Side-chain substitutions in a minibinder for a LuxR-type helix-turn-helix domain

The target, from an HTH luxR-type domain-containing protein of Alphaproteobacteria: MLTKRETECLTWVASGKTAWEVAQILSISESTVIFHIENAKKKLAAATVTHAVALAVGRRLISIDLGL

The starting design, a 93-residue minibinder: GEEEVEEAEKKLRRLIEKLGRLLERIEKNPDEIKEEDIIEAVEAFVELIQAFKQLKREVGGKDAFKGSIARRIRRAFKRLKEFLKKFEKKEQS

A model of the two together, with the target as the first chain:
Amino acid sequence: MLTKRETECLTWVASGKTAWEVAQILSISESTVIFHIENAKKKLAAATVTHAVALAVGRRLISIDLGL
Amino acid sequence: GEEEVEEAEKKLRRLIEKLGRLLERIEKNPDEIKEEDIIEAVEAFVELIQAFKQLKREVGGKDAFKGSIARRIRRAFKRLKEFLKKFEKKEQS
């Protein structure tokens, strides 16, 4: 089960944000963002962040937004 | 330079086409869509966003083909969102 922070981090990364950008948005450190993303990957059994995002969207744990 | 922009644009066009084929397949057989199809389409879309951001770095904010490519990406995203909404509605019933 993904935590609130894990879903928040994955959601922003799905829109193309870097870990640093996500850190600014959430007012946390970049290393904390990386920690949440790695935990999310582990929980989803995903080898890459891209695959983790895809699994999370497919399982309706997050939604995607276009940050153009 | 110019060579890097051309390569990035080719990559984006290939990804836009790939996502379009995936979405067309999904739209053609909506009752037979599986989680795997959703995952494949989302993965292609995320790759597209990453490639688009790479192109923006190479172009340095110049807008002419950024606008054209951005419009194609927005259309693909709209199609994907409509598909995801349909699956939400289907599960509710």
């Amino acid at each position: 089960m993904l935590t609130k922070r894990e879903t928040e981090c994955l959601t922003w990364v799905a829109s193309g944000k870097t870990a640093w950008e996500v850190a600014q948005i959430l007012s946390i450190s970049e290393s904390t963002v990386i920690f949440h993303i790695e935990n999310a990957k582990k929980k989803l059994a995903a080898a890459t962040v891209t695959h983790a995002v895809a699994l999370a969207v497919g399982r309706r744990l997050i939604s995607i937004d276009l940050g153009l | 330079g110019e060579e890097e922009v051309e390569e990035a644009e080719k990559k984006l066009r290939r990804l836009i086409e790939k996502l379009g084929r995936l979405l067309e397949r999904i739209e053609k057989n909506p009752d037979e869509i599986k989680e795997e199809d959703i995952i494949e389409a989302v993965e292609a879309f995320v790759e597209l966003i990453q490639a688009f951001k790479q192109l923006k770095r190479e172009v340095g904010g110049k807008d002419a083909f950024k606008g054209s490519i951005a419009r194609r990406i927005r259309r693909a995203f709209k199609r994907l969102k409509e598909f995801l909404k349909k699956f939400e509605k289907k599960e509710q019933s």

The site combines a largely nonpolar helical surface, including target T50, A54, L55 and V57, with loop residues such as G16, R60, I64 and L66. The binder meets it with its second and third helices. All structures and binding changes here are computational predictions, not observations. Each candidate makes substitutions in the binder and is compared with the parent sequence, meaning the best design so far.

1. What does E47Q do in helix 2? Result: predicted affinity is essentially unchanged. Neither glutamate nor glutamine makes a steady contact with the target, so removing the charge appears to matter little. The parent sequence keeps E47.

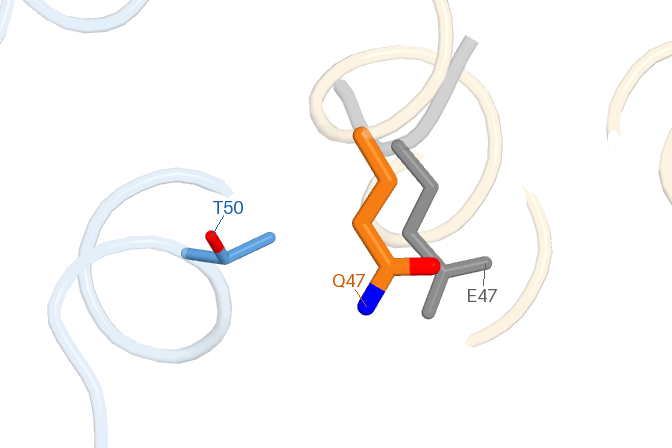
E47Q near target T50, with the old side chain in gray, the new one in orange and target residues in blue. The close-ups each come from a single predicted structure, whose polar contacts are dashed; the text follows the consensus of the predictions, so the two can differ.

2. How does A8L, in helix 1, fare? Result: the calculation has no real preference. Leucine offers more nonpolar surface than alanine, but neither engages the target from here, and A8 stays.

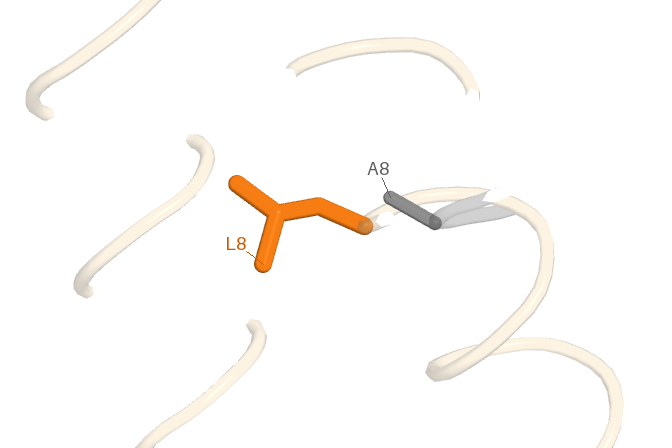
A8L, with no target residue close enough to draw.

3. What happens with F45V in helix 2? Result: the candidate performs about like the parent sequence in silico. The phenylalanine ring rests on target I64 and L66, which valine only grazes. The thinner packing carries no clear cost, suggesting that this contact has some slack. F45 is retained.

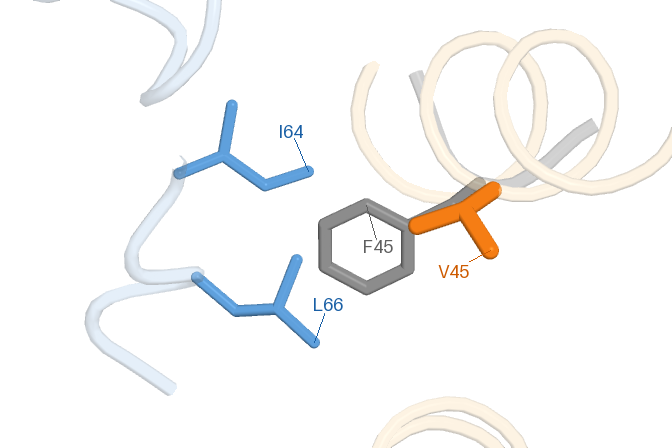
F45V beside target I64 and L66.

4. Does L80T, in helix 3, change the picture? Result: predicted affinity holds level. The smaller, polar threonine gives up leucine's contact with target I64, and binder F45, F52 and R74 lose packing against target I64, L68 and L66, respectively. Meanwhile, binder E88 gains a hydrogen bond to target S63, and binder E91 settles against target R60. These shifts may offset each other. L80 stays.

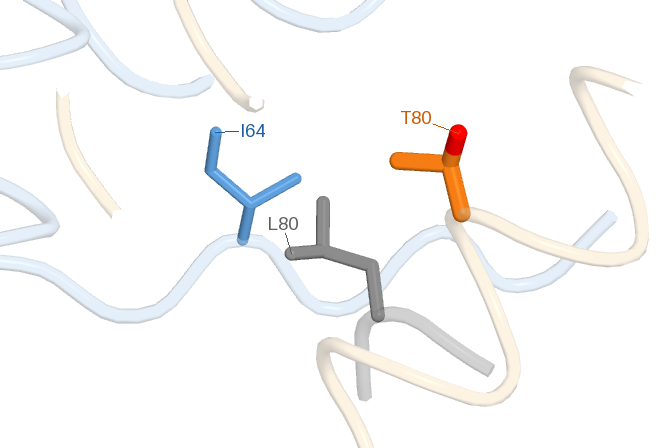
L80T beside target I64.

5. What comes of V42L+Q50F, both in helix 2? Result: the pair is strongly favored by the calculation and enters the parent sequence. Leucine covers target A54 and V57, as valine did. Where glutamine only brushed target V13 and G16, phenylalanine lies against them and extends to target V49 and T50. A broad ring plausibly suits this mostly nonpolar patch better than an amide does.

Elsewhere, binder E43 gains a hydrogen bond to target H51, binder V46 reaches target V53, and binder R74 trades packing on target L66 for a hydrogen bond to the L68 backbone. Because the substitutions arrive together, the credit belongs to the pair.

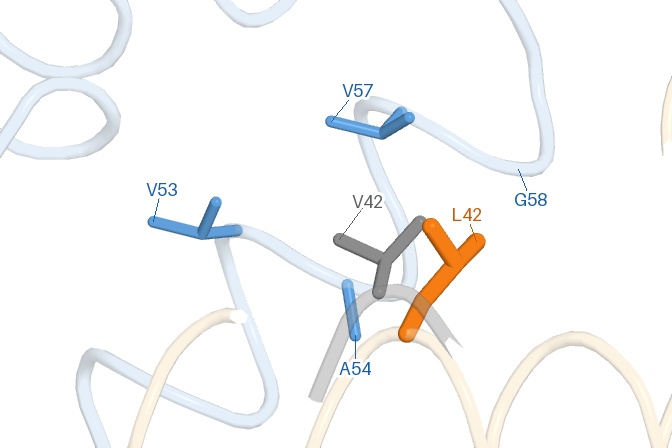
V42L, one substitution of the pair, with target V53, A54, V57 and G58.

6. What is the effect of K85N in helix 3? Result: the modelled complex is about as stable as before. Lysine has no steady partner, whereas asparagine hydrogen-bonds to target R60, and binder L84 gains packing against target G58 and R60. An exposed hydrogen bond competes with water, which may explain the lack of benefit. K85 is kept.

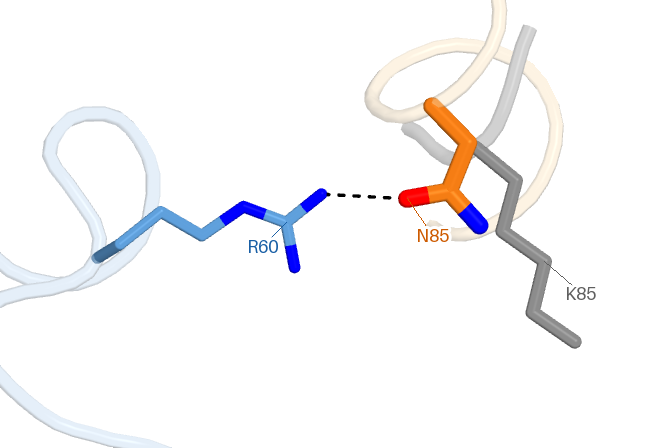
K85N beside target R60.

7. How does the complex respond to F50V? Result: predicted affinity is far lower. Valine only skims target V13 and G16 and no longer covers V49 and T50. A new hydrogen bond from binder K53 to the backbone of target S15 does not compensate. Since valine is also nonpolar, the ring's size and reach seem to be what count. F50 remains.

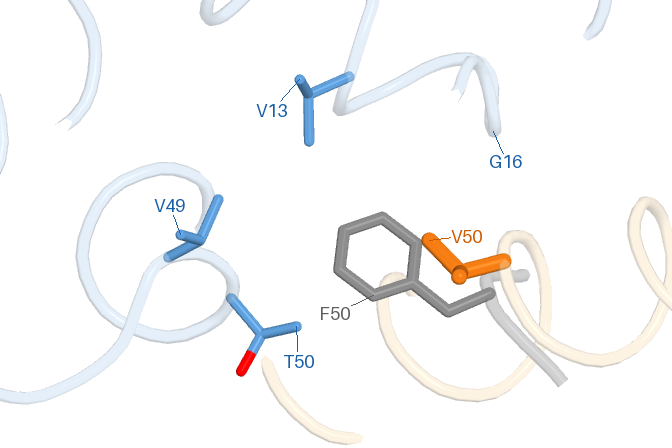
F50V with target V13, G16, V49 and T50.

8. What about F52W in helix 2? Result: in silico, it is roughly a tie. Either ring sits against target L68, the last residue of the chain. With tryptophan, binder I73 loses its packing on that residue and binder R74 its hydrogen bond to the backbone there. The larger ring brings no apparent advantage, so F52 stays.

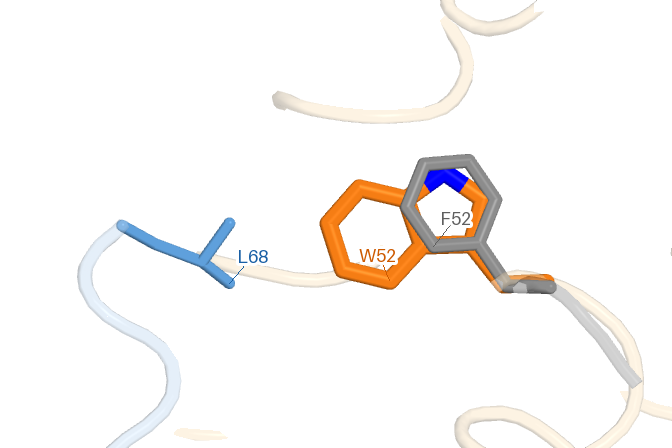
F52W beside target L68.

9. Where does R57N, in helix 2, lead? Result: it is predicted to destabilize the complex. Arginine forms a salt bridge with target E21 and a hydrogen bond to the backbone of target G16. Asparagine makes no steady contact, probably because it lacks both the length and the positive charge. The parent sequence retains R57.

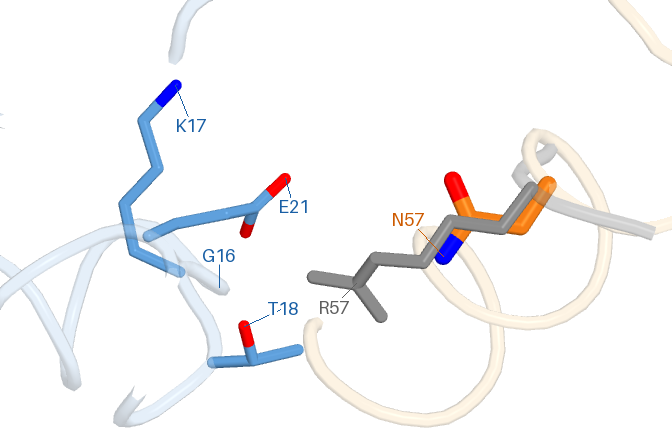
R57N with target G16, K17, T18 and E21.

10. How does I73M, in helix 3, compare? Result: it outperforms the parent sequence in silico and is carried forward. Both side chains pack against target L68. Elsewhere, binder E43 gains a hydrogen bond to target T50, and binder L84 gains contact with target R60. Flexible, unbranched methionine may let the helices seat differently, but the local contacts do not explain the gain.

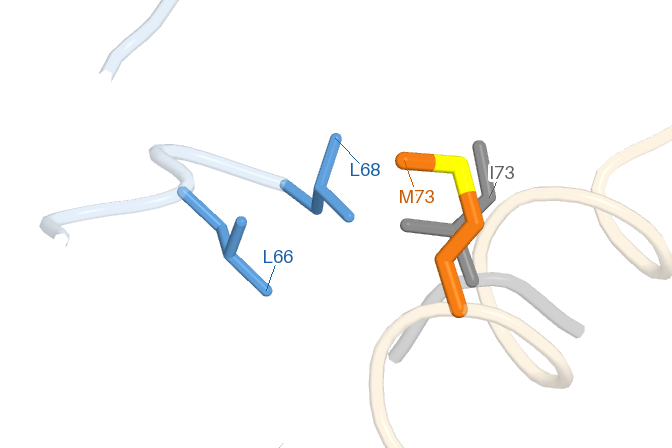
I73M near target L66 and L68.

11. What follows from E43D in helix 2? Result: the calculation strongly disfavors it. Glutamate hydrogen-bonds to and packs against target T50 and H51, while aspartate, one carbon shorter, holds on to H51 alone. Binder F45 also loses contact with target I64, though binder E88 gains packing on target R60. The charge is the same, so reach is the likely issue. E43 stays.

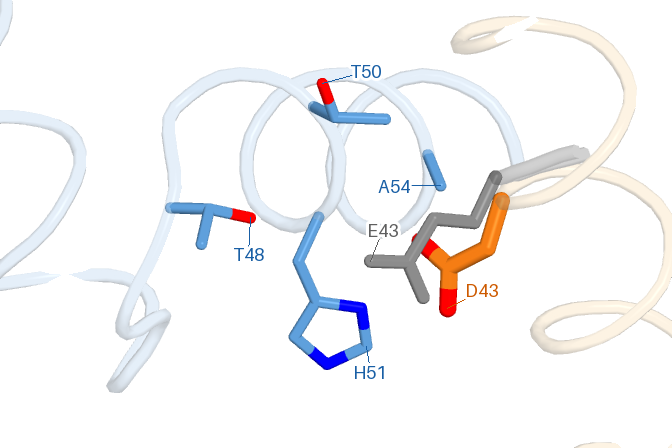
E43D with target T48, T50, H51 and A54.

12. What does L84Q do in helix 3? Result: predicted affinity is higher, and Q84 joins the parent sequence. Leucine lies against target G58 and R60. Glutamine preserves the R60 contact and hydrogen-bonds to the backbone of target V57 and G58. Helix ends often expose carbonyl oxygens, so an amide that donates hydrogen bonds plausibly suits this spot better than a hydrocarbon.

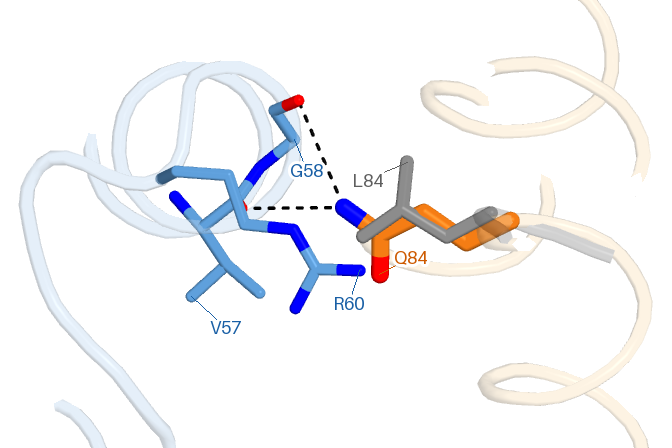
L84Q with target V57, G58 and R60.

13. How does V46D fare in helix 2? Result: it underperforms by a wide margin in silico. Valine nestles against target T50 and V53. With aspartate, the binder cannot be placed reliably on the target, so its contacts are unknown. The cost of burying a charge among largely nonpolar neighbors is a reasonable explanation. V46 is retained.

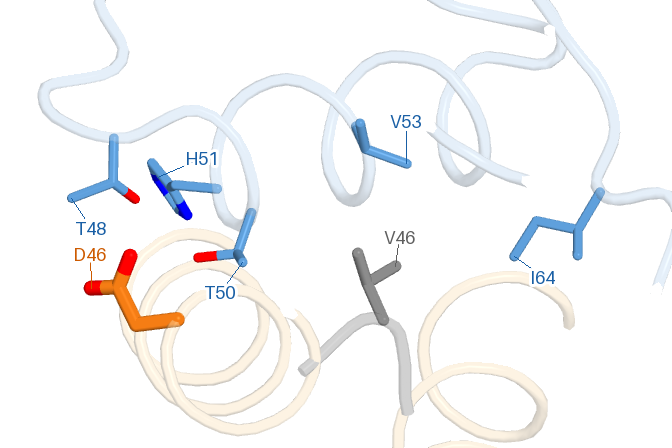
V46D laid onto the earlier design's pose, with target T48, T50, H51, V53 and I64.

14. Does the charge reversal E24R matter in helix 1? Result: predicted affinity hardly moves. Neither side chain has a steady partner on the target, consistent with a position outside the interface. E24 stays.

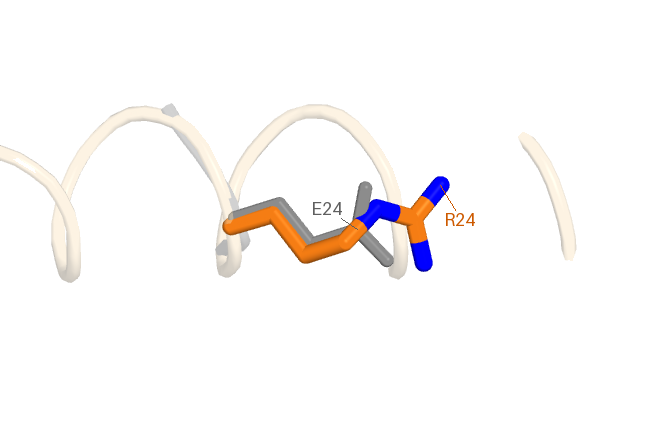
E24R, with no target residue near enough to show.

15. What happens with A44V in helix 2? Result: the calculation treats it as neutral. Although this helix carries much of the interface, neither alanine nor valine engages the target from position 44. A44 is kept.

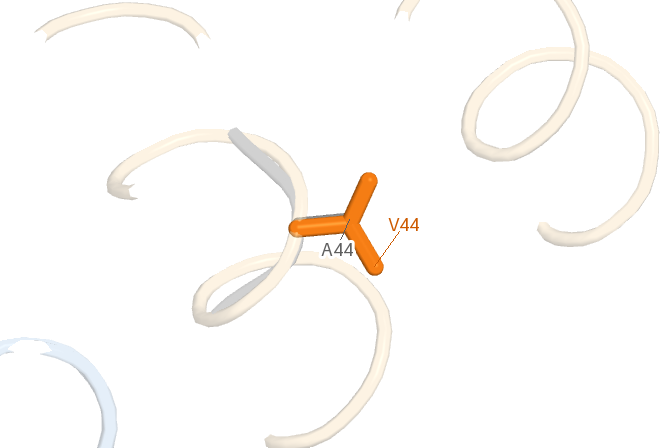
A44V, with no target residue within drawing range.

16. What is the effect of K85G? Result: the predicted stability of the complex is little changed. Lysine now just brushes target R60, and glycine loses even that. Together with K85N, this suggests that the side chain here contributes little. K85 remains.

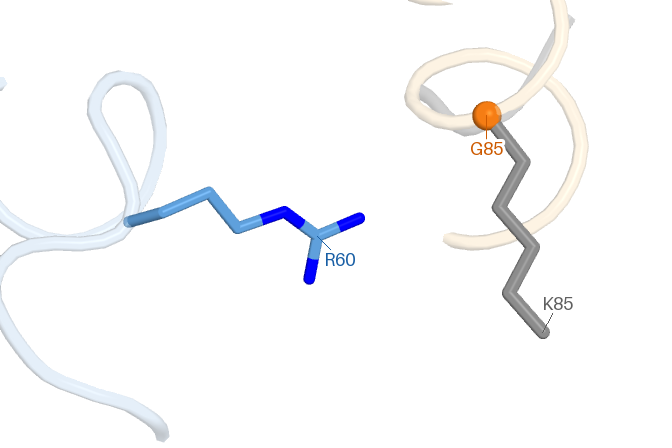
K85G beside target R60.

The best design carries V42L+Q50F+I73M+L84Q. Its predicted affinity is far higher than that of the starting design, and its interface is modelled with confidence.

Its sequence: GEEEVEEAEKKLRRLIEKLGRLLERIEKNPDEIKEEDIIEALEAFVELIFAFKQLKREVGGKDAFKGSIARRMRRAFKRLKEFQKKFEKKEQS

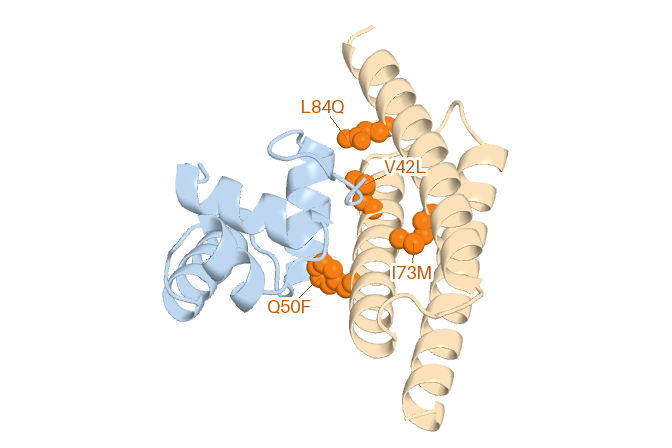
The final complex, with the target in pale blue, the binder in pale orange and side chains that differ from the start as orange spheres.

For this target, the predictions favor a nonpolar center on binder helix 2. It includes a large ring at position 50 over target V13, G16, V49 and T50, and an uncharged side chain such as valine at 46 against target T50 and V53. Binder I39 and L42 extend the packing across target A54, L55 and V57, while binder F45, I49 and F77 cover target I64 and L66. Methionine is preferred to isoleucine at binder position 73, for unclear reasons.

Around that center, the calculation favors polar side chains long enough to reach their partners: binder E43 for target T50 and H51, binder R57 for target E21 and the G16 backbone, and binder Q84 for the backbone of target V57 and G58. Substitutions away from the interface make little predicted difference. The changes to avoid, by these predictions, are shrinking the ring at binder position 50, shortening 43 or 57, and placing a negative charge at 46.